# Substitutions at the interface of a minibinder and a bacterial S1 peptidase domain

The surface covered by this 64-residue minibinder belongs to a bacterial peptidase S1 domain-containing protein. It comprises a groove that receives the binder's C-terminal strand, a rim bearing tyrosines, and a neighbouring strand and loop segment that presents a phenylalanine. All structures and binding outcomes described here come from computational prediction, and none is measured.

Target sequence: MLRMLLGAFCFCTLPCKAIVFEATGDPGHNTTAPTGAFANSGWQYEGTYGSYLGTMIAPQYFITAQHIGTQGTTFTSSGIFNGGSDITYNIDTAANGGLGYWDISGTDLRLFKIQGTFSTYAPLYTGSSEVGMTMEINGRGGPRGADVIVGGTLQGWEATSPDGVARWGSNTVSSIYSSAVGNLLTATFSASGTAEEATLSNGDSGGGVFVNDGGIWKLAGVNYSVDGMFDTNNTVGDGSEFNAALTDRGGLYQGSDAFGWTFIPQLPVDNPSSMYASRISTSSAEIMAITAVPEPGSALLAMLALSFAVFPRRRITRRA

Starting binder sequence: MKKLARVGNYELTDIIESDDGTVTLVLRNIDADDPDDEENIQKNTIPEEDFDEEDLDGFGFTEV

In silico complex, binder last:
């Protein structure tokens, strides 16, 4: 693209907001808790971790993306998520032998332990049947930007900078991709997709991806990446590369200056860009081994069992 | 074929180091009927001094 620009007008600096929607560029879209079919689908389990999101998954643990690094020493269940007041938790930075987090082997997943106890937390999807499931996607990234027009056809929108506002959207799990950072759930950004069709942009990392498993919403993924970067040409170093959410990648180049640009042919069928989320189910055993807190009633159950042994049940003894 | 990275419908399947000081990344459209057909192969050539195989993780992706 060359742009130009040509706009002779000042760009409006209106706040624009995270998760890119296919249907709308409205910055106020889906900035409060979902209702209807998506009520209680996962948004309520999200919280802020620095500039990103994380998801409460156990009484003392939240999960987020490893690649965002350390974003501070607190996690906040903001009132916009929980329907009440902001609740801020200190992270236990001495946990795990002083490291302060756990990285899940071979993945982009990172867990933190908090000082305190979450009043609610997400169930994890532990099955293997994600493909075809409806997703609810949460993120705090940047919004829909400038039109991407290829050969006179609108094919998507450029990514923009994060604005600090969380949003939710929907999609459908299209496939599982086996990558260098583990298994990823994939979902396409389709022009003919779901009513709340959404994909990720810069700043959405760490947000939770929930699937509807037989009527129960469970955390199935953590936002990781999108297809990118893109370019209208294959010239290295000309500064023309961009990120975008595309309903059709056809006629564009994908890749990087570092490893080169690969042309994506324009075909009759749309070739949308995809989002990628770290797949929870393939790491659930390792996650649960970390989050396993001795059941608060384990000692109590043992004590109750001992109490029953001391007070035998009333017996009717056969009289000889 | 060995999968090293993915860009669009293409998978990175080979890394070829040449005597002329370049590295060639071979990308194949593995969803095609014949991924070894020339029309399903693209090649990106870069200077060896600019190539760091450890940075291949994430090629074709943008972290969000």
């Amino acid at each position: 693209m060359l742009r130009m620009l040509l706009g002779a007008f000042c760009f409006c600096t209106l706040p624009c907001k995270a998760i890119v929607f296919e249907a709308t560029g409205d910055p106020g879209h889906n900035t409060t808790a979902p209702t209807g079919a998506f009520a209680n689908s996962g948004w309520q389990y999200e919280g802020t971790y620095g500039s990103y999101l994380g998801t409460m998954i156990a009484p003392q643990y939240f999960i987020t993306a490893q690649h965002i690094g350390t974003q501070g020493t607190t996690f906040t269940s903001s009132g916009i998520f929980n329907g009440g007041s902001d609740i801020t938790y200190n992270i236990d930075t001495a946990a795990n032998g002083g490291l302060g987090y756990w990285d899940i082997s071979g993945t982009d997943l990172r867990l933190f332990k908090i000082q305190g106890t979450f009043s609610t937390y997400a169930p994890l999807y532990t099955g293997s049947s994600e493909v075809g499931m409806t997703m609810e996607i949460n993120g705090r990234g940047g919004p829909r930007g400038a039109d991407v027009i290829v050969g006179g056809t609108l094919q998507g929108w450029e990514a923009t900078s994060p604005d600090g506002v969380a949003r939710w959207g929907s999609n459908t799990v299209s496939s599982i991709y086996s990558s260098a950072v583990g298994n990823l759930l994939t979902a396409t950004f389709s022009a003919s997709g779901t009513a709340e069709e959404a994909t990720l942009s810069n700043g959405d990392s760490g947000g939770g991806v929930f699937v509807n498993d037989g009527g129960i919403w469970k955390l199935a993924g953590v936002n990781y990446s999108v297809d990118g970067m893109f370019d209208t040409n294959n010239t290295v170093g000309d500064g023309s590369e961009f990120n975008a959410a595309l309903t059709d990648r056809g006629g564009l180049y994908q890749g990087s200056d570092a490893f080169g640009w690969t042309f994506i042919p324009q075909l009759p069928v749309d070739n949308p860009s995809s989002m990628y989320a770290s797949r929870i189910s393939t790491s659930s055993a390792e996650i649960m081994a970390i989050t396993a807190v001795p059941e608060p009633g384990s000692a109590l159950l043992a004590m109750l069992a001992l109490s029953f042994a001391v007070f035998p049940r009333r017996r009717i003894t056969r009289r000889a | 074929m060995k999968k090293l990275a993915r860009v669009g419908n293409y998978e990175l399947t080979d890394i070829i180091e040449s005597d002329d000081g370049t590295v060639t990344l071979v990308l194949r459209n593995i969803d095609a009927d014949d991924p070894d057909d020339e029309e399903n192969i693209q090649k990106n050539t870069i200077p060896e001094e600019d190539f760091d195989e450890e940075d291949l993780d994430g090629f074709g992706f943008t972290e969000v």

In the starting design, binder residues Gly60 to Val64 run along the groove, ending beside target Ser205. Binder Arg6 and Phe61 meet target Tyr177 on the rim, while the body of the binder covers the segment from target Gln254 to Phe263. Each trial modifies the running best, initially the starting design.

## The Phe259 segment and the groove

Trial 1 assesses glutamine 42 to methionine with leucine 56 to tryptophan, and predicted binding is far weaker than that of the running best. Binder Gln42 originally rests on target Thr262 and hydrogen bonds to the Phe263 backbone, while binder Leu56 touches target Phe259. Methionine cannot replace that bond and tryptophan may crowd the phenylalanine, but the variant cannot be placed reliably, so both explanations are conjecture. Neither substitution is kept.

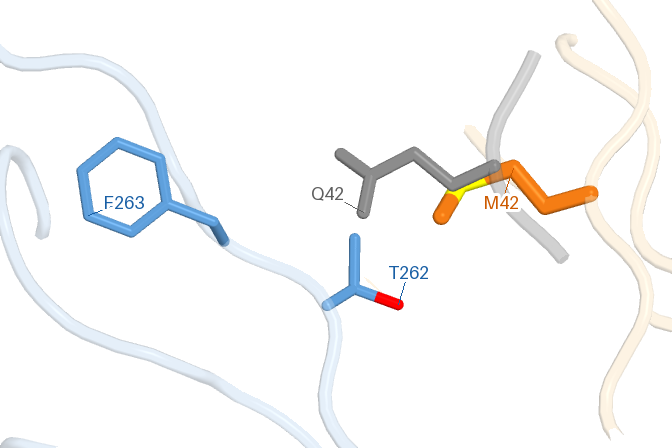
Glutamine 42 to methionine beside target Thr262 and Phe263, with the old side chain gray, the new one orange and target residues blue. Dashes in these pictures mark polar contacts in a single prediction; a bond that most other predictions lack is treated as absent in the text.

By the model's reckoning, the trial 2 variant, phenylalanine 59 to lysine with valine 64 to threonine, is a far weaker binder than the running best. Binder Phe59 normally lies against target Gly255 and Phe259, and binder Val64 sits among target Leu200, Ser205, Val226 and their neighbours. Both substitutions make a packed side chain more polar. No dependable arrangement emerges to show which matters more, and both are discarded.

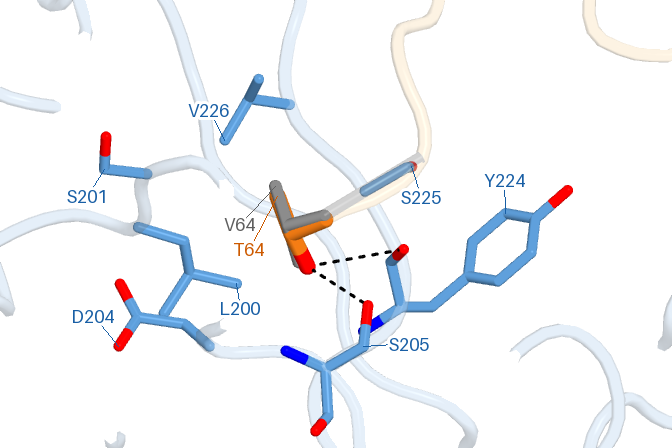
Valine 64 to threonine among target Leu200, Ser205, Tyr224 and Val226.

When it comes to glutamine 42 to threonine with glycine 60 to asparagine, in trial 3, predicted binding gets much worse. The backbone of binder Gly60 ordinarily hydrogen bonds to target Gly228 and Gln254, a close approach that may leave little room for a side chain. Threonine at binder position 42 may also be too short to reach the target Phe263 backbone. The variant's placement is uncertain, and the pair is dropped.

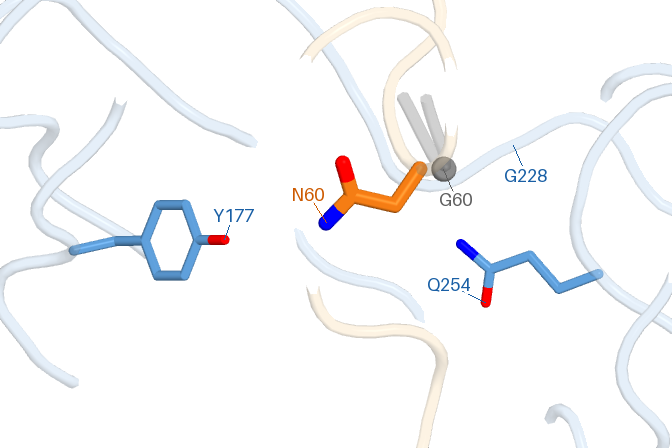
Glycine 60 to asparagine near target Tyr177, Gly228 and Gln254.

## The Tyr177 rim and the surface around Thr262

With arginine 6 to lysine, in trial 4, the modelled complex seems about as tightly bound as the running best. Either side chain lies against target Tyr177, suggesting that one long, positively charged residue serves as well as the other beside this ring. Arginine stays.

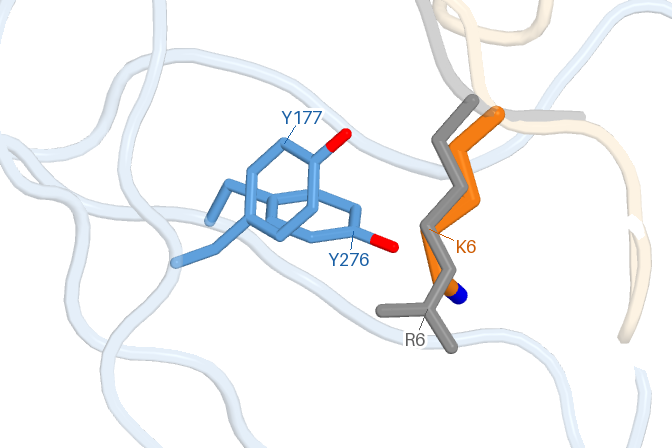
Arginine 6 to lysine beside target Tyr177 and Tyr276.

Trial 5 assesses valine 7 to alanine with phenylalanine 59 to leucine, and computed binding is weaker than that of the running best. Binder Ala7 still touches target Gln254 and Thr262, whereas binder Leu59 keeps target Phe259 but loses Gly255. Binder Phe61 also leaves target Tyr177. New hydrogen bonds from binder Lys2 and Arg6, to target Ala180 and Tyr276 respectively, apparently fail to offset the reduced packing, and the smaller residues are not adopted.

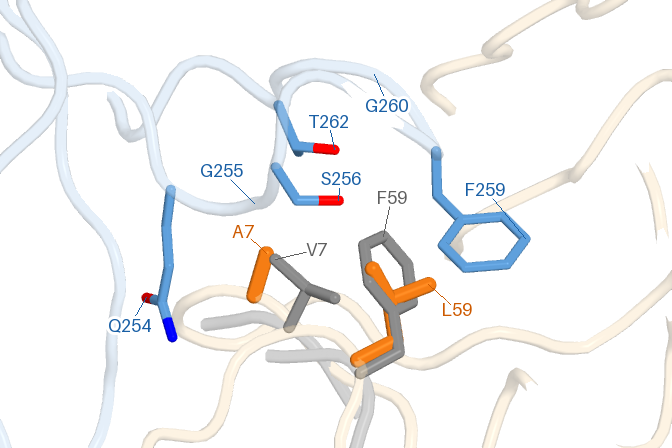
Valine 7 to alanine and phenylalanine 59 to leucine, with target Gln254, Gly255, Phe259 and Thr262.

By the model's reckoning, the aspartate 57 to tyrosine variant of trial 6 is about as good a binder as the running best. The aspartate only grazes target Ala180, while the tyrosine settles against it. Extra contact with this small side chain appears to add little, and aspartate remains.

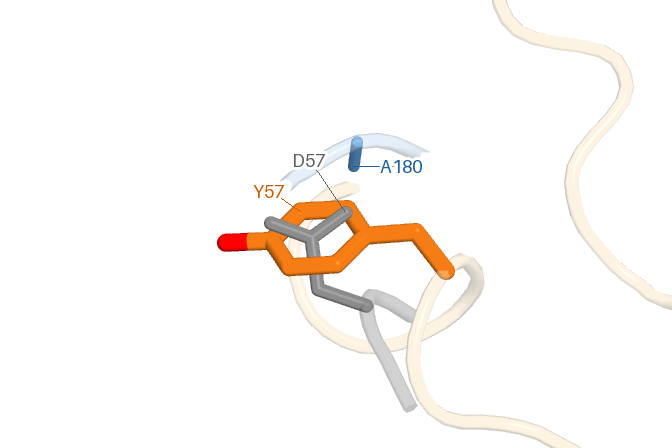
Aspartate 57 to tyrosine next to target Ala180.

As for asparagine 44 to histidine, in trial 7, predicted binding gets better. On the binder's third strand, Asn44 touches target Gly260 and hydrogen bonds to the Phe259 backbone. His44 instead spreads across target Phe259, Gly260 and Trp261 and hydrogen bonds to Thr262. The imidazole probably suits this site because it combines a flat packing surface with polar nitrogens. This variant becomes the running best.

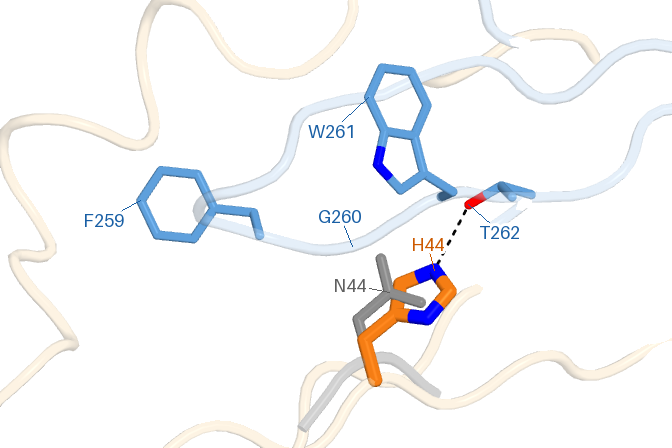
Asparagine 44 to histidine against target Phe259, Gly260, Trp261 and Thr262.

## The aromatic faces of Tyr177, Tyr276 and Phe259

With phenylalanine 61 to aspartate, in trial 8, the modelled complex seems far more loosely bound. Binder Phe61 nestles against target Tyr177 and Tyr276. Asp61 retains the backbone bond to target Gly228 and adds a hydrogen bond to Ser225, but abandons the tyrosines. Elsewhere, binder Asn9 gains a bond to target Asn271 and binder Asp57 leaves target Ala180. The new polar contacts seem a poor exchange for aromatic packing, so phenylalanine is retained.

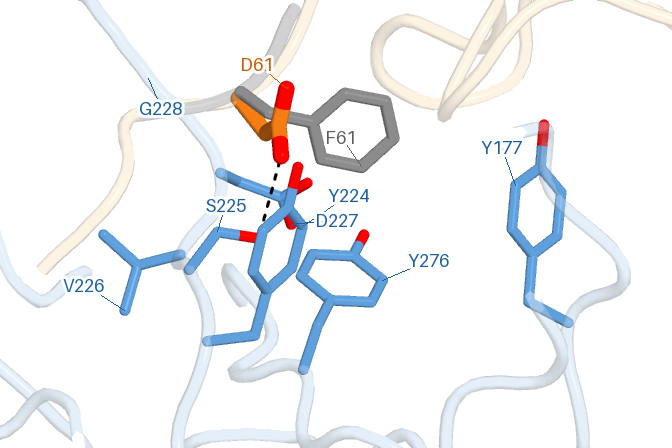
Phenylalanine 61 to aspartate among target Tyr177, Ser225, Gly228 and Tyr276.

Trial 9 examines phenylalanine 51 to histidine, and predicted binding is much weaker than that of the running best. Phe51 reaches from a binder loop to target Phe259, whereas His51 makes no persistent contact with the target. The more polar ring is probably ill suited to the hydrophobic cluster around Phe259, and it is not kept.

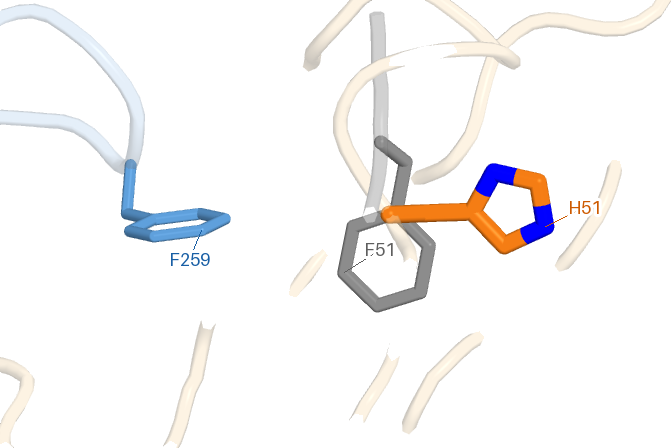
Phenylalanine 51 to histidine near target Phe259.

By the model's reckoning, aspartate 52 to proline with phenylalanine 59 to lysine makes the trial 10 variant a far weaker binder than the running best. Binder Asp52 merely brushes target Phe259, while binder Phe59 lies against it. The variant has no trustworthy bound structure and is set aside. Lysine 59 is shared with trial 2, which casts suspicion on it, although proline could also distort the binder loop.

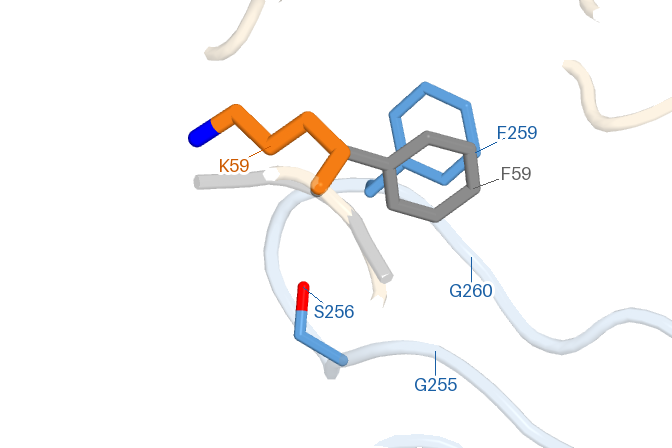
Phenylalanine 59 to lysine with target Gly255, Ser256, Phe259 and Gly260.

When it comes to lysine 3 to arginine with leucine 25 to phenylalanine, in trial 11, computed binding gets much worse. Binder position 3 shifts its contact from target Ser179 to Ala180, and binder Phe25 still meets target Phe259. However, binder Asp57 loses target Ala180 and binder Phe59 loses target Gly255. Added bulk may displace the binder, though neither substitution is tested alone. Both are dropped.

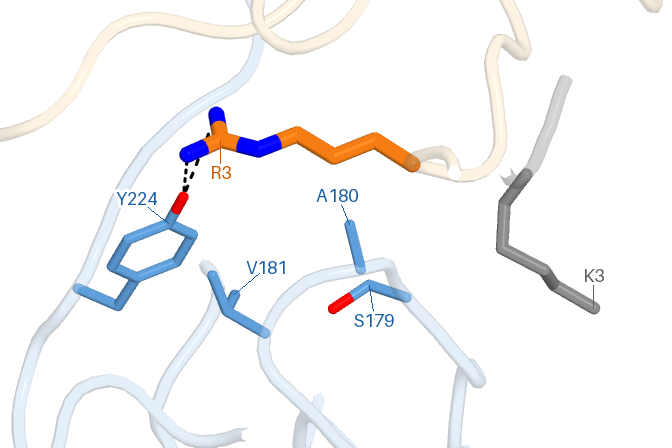
Lysine 3 to arginine near target Ser179, Ala180 and Val181, with the old binder laid onto the new pose.

With isoleucine 46 to alanine and aspartate 55 to serine, in trial 12, the predicted complex seems much more loosely bound. Both original binder residues touch target Phe259. Ser55 preserves its contact, but Ala46 no longer reaches the target consistently. A gap beside the phenylalanine is a plausible cause, although the change to the binder's helix at position 55 may contribute. The running best is unchanged.

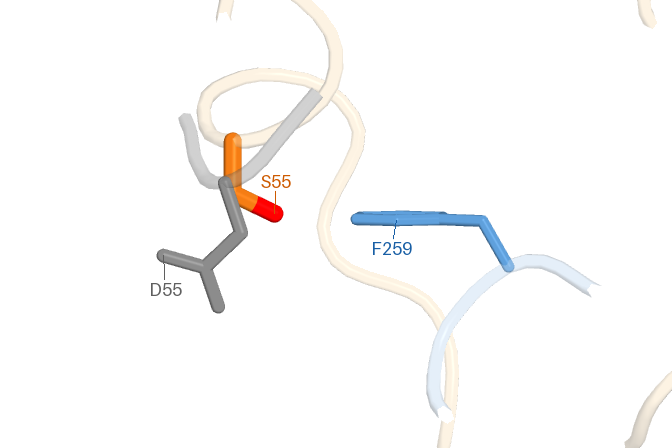
Aspartate 55 to serine beside target Phe259.

## The Gln254 surface and the binder's terminal segments

Trial 13 assesses valine 7 to lysine, and binding is expected to be far weaker than that of the running best. Binder Val7 sits against target Gln254 and Thr262, while the lysine variant cannot be positioned with confidence. Although those target residues are polar, the site may offer a charged amine too little compensation for lost water. Valine stays.

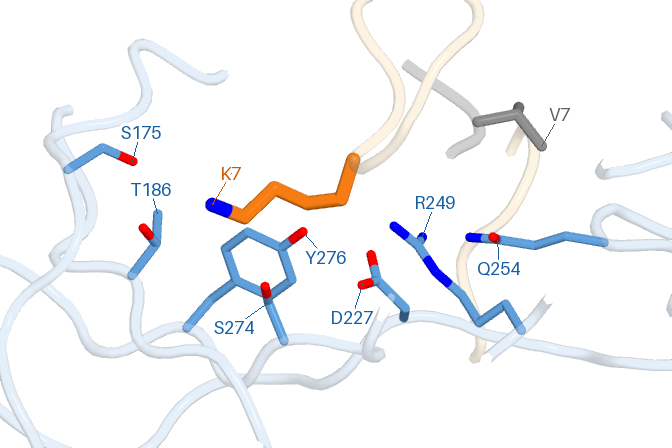
Valine 7 to lysine, laid onto the earlier design's pose, near target Asp227, Arg249, Gln254 and Tyr276.

By the model's reckoning, the trial 14 variant, lysine 3 to proline with valine 7 to isoleucine, is a stronger binder than the running best. Binder Pro3 gives up the lysine's contact with target Ser179, whose backbone now hydrogen bonds to binder Lys2. Binder Ile7 keeps target Gln254 and Thr262. Isoleucine may fill that site better and proline may stiffen the N-terminal loop, but their contributions cannot be separated. Both are carried forward.

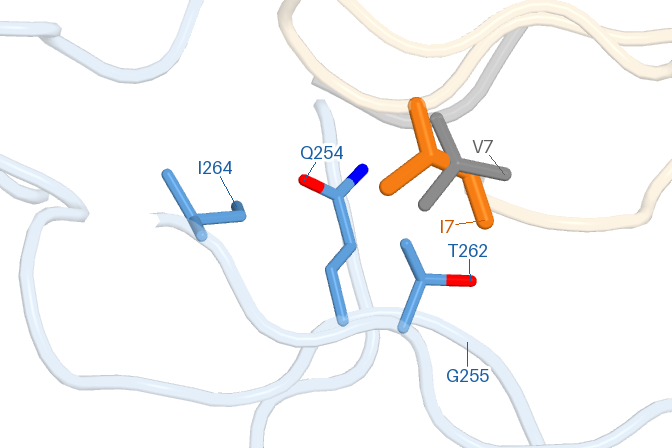
Valine 7 to isoleucine among target Gln254, Gly255, Thr262 and Ile264.

As for lysine 2 to asparagine with valine 64 to threonine, in trial 15, predicted binding stays about where it was. Binder Asn2 loses the lysine's contacts with target Ser178 and Ser179. Binder Thr64 remains in the pocket, trading packing against target Asp204 and Tyr224 for further hydrogen bonds to Ser205 and the Tyr224 backbone. Threonine thus appears tolerable, which again points toward lysine 59 as the liability in trial 2. Neither substitution is adopted.

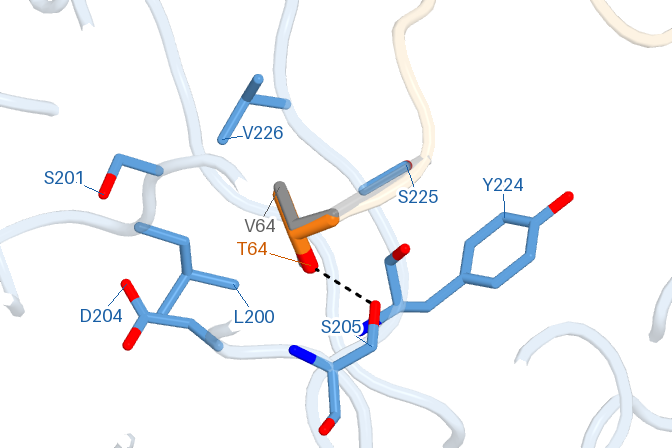
Valine 64 to threonine with target Leu200, Asp204, Ser205 and Tyr224.

With isoleucine 7 to phenylalanine and phenylalanine 59 to tyrosine, in trial 16, the modelled complex seems more tightly bound. Binder Phe7 adds target Gly255 to the existing contacts. Binder Tyr59 preserves the ring's packing, extends it to target Gly260, and hydrogen bonds to the Phe259 and Gly260 backbone.

Binder Leu4, Arg6 and Asn9 also gain hydrogen bonds to target Tyr177, Arg249 and Asn271 respectively, while binder Lys2 loses its bond to target Ser179 and binder His44 leaves target Phe259. Broader packing and a well placed hydroxyl may both help, and the pair enters the running best.

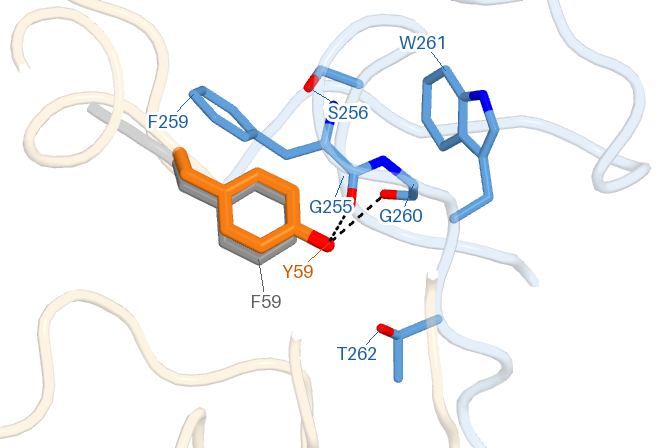
Phenylalanine 59 to tyrosine against target Gly255, Phe259 and Gly260.

Trial 17 examines tyrosine 59 to lysine with phenylalanine 61 to glutamate, and predicted binding is far weaker than that of the running best. Binder Lys59 retains only packing against target Phe259. Binder Glu61 keeps target Gly228 and Tyr276 and bonds to Ser225, but loses Tyr177.

Binder Phe51 and Asp55 also leave target Phe259, and binder Arg6 loses its bond to target Arg249. New contacts from binder Phe7 to target Phe259 and binder Asp57 to target Ala180 apparently do not compensate. The result echoes earlier replacements of these rings by charged residues, and both substitutions are rejected.

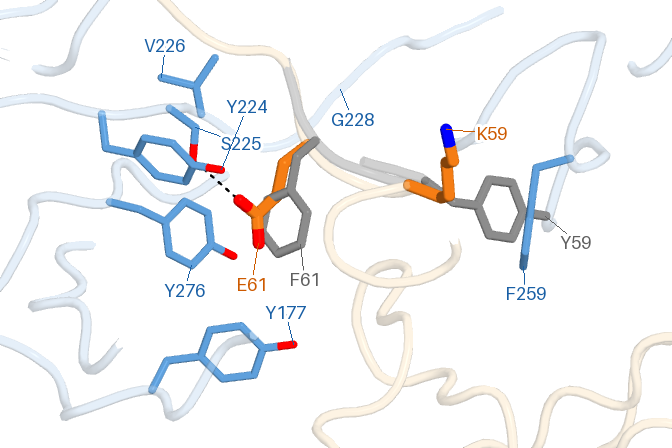
Phenylalanine 61 to glutamate and tyrosine 59 to lysine, with target Tyr177, Ser225, Phe259 and Tyr276.

## The interface as a whole

The overall best design is that of trial 16, which is predicted to bind far better than the start and has a confidently modelled interface. Its net changes are lysine 3 to proline, valine 7 to phenylalanine, asparagine 44 to histidine and phenylalanine 59 to tyrosine.

Final binder sequence: MKPLARFGNYELTDIIESDDGTVTLVLRNIDADDPDDEENIQKHTIPEEDFDEEDLDGYGFTEV

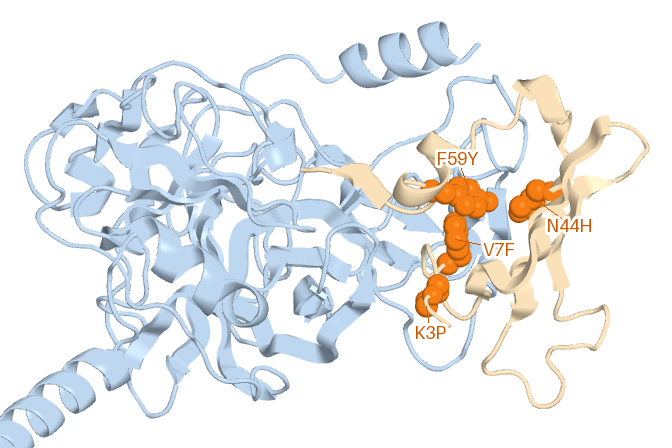
The final complex, with the target pale blue, the binder pale orange and side chains that differ from the start as orange spheres.

The predictions favor a hydrophobic enclosure for target Phe259, retaining binder Leu25, Phe51, Leu56 and probably Ile46, with an aromatic residue, preferably tyrosine, at position 59. Nearby, they favor a large nonpolar side chain at binder position 7 and histidine at 44, the only gain isolated by a single substitution. Along the groove, they favor Phe61 against the target's tyrosines and valine or threonine at binder position 64, with the strand's backbone hydrogen bonds intact. Binder Gln42 and Gly60 seem worth preserving, though the evidence comes from paired substitutions, while position 6 accepts lysine and 57 accepts tyrosine.

The predictions disfavor lysine at binder positions 7 and 59, acidic residues at 61, and smaller or more polar replacements that open the enclosure around target Phe259. Added hydrogen bonds appear most useful where the surrounding packing is preserved or extended.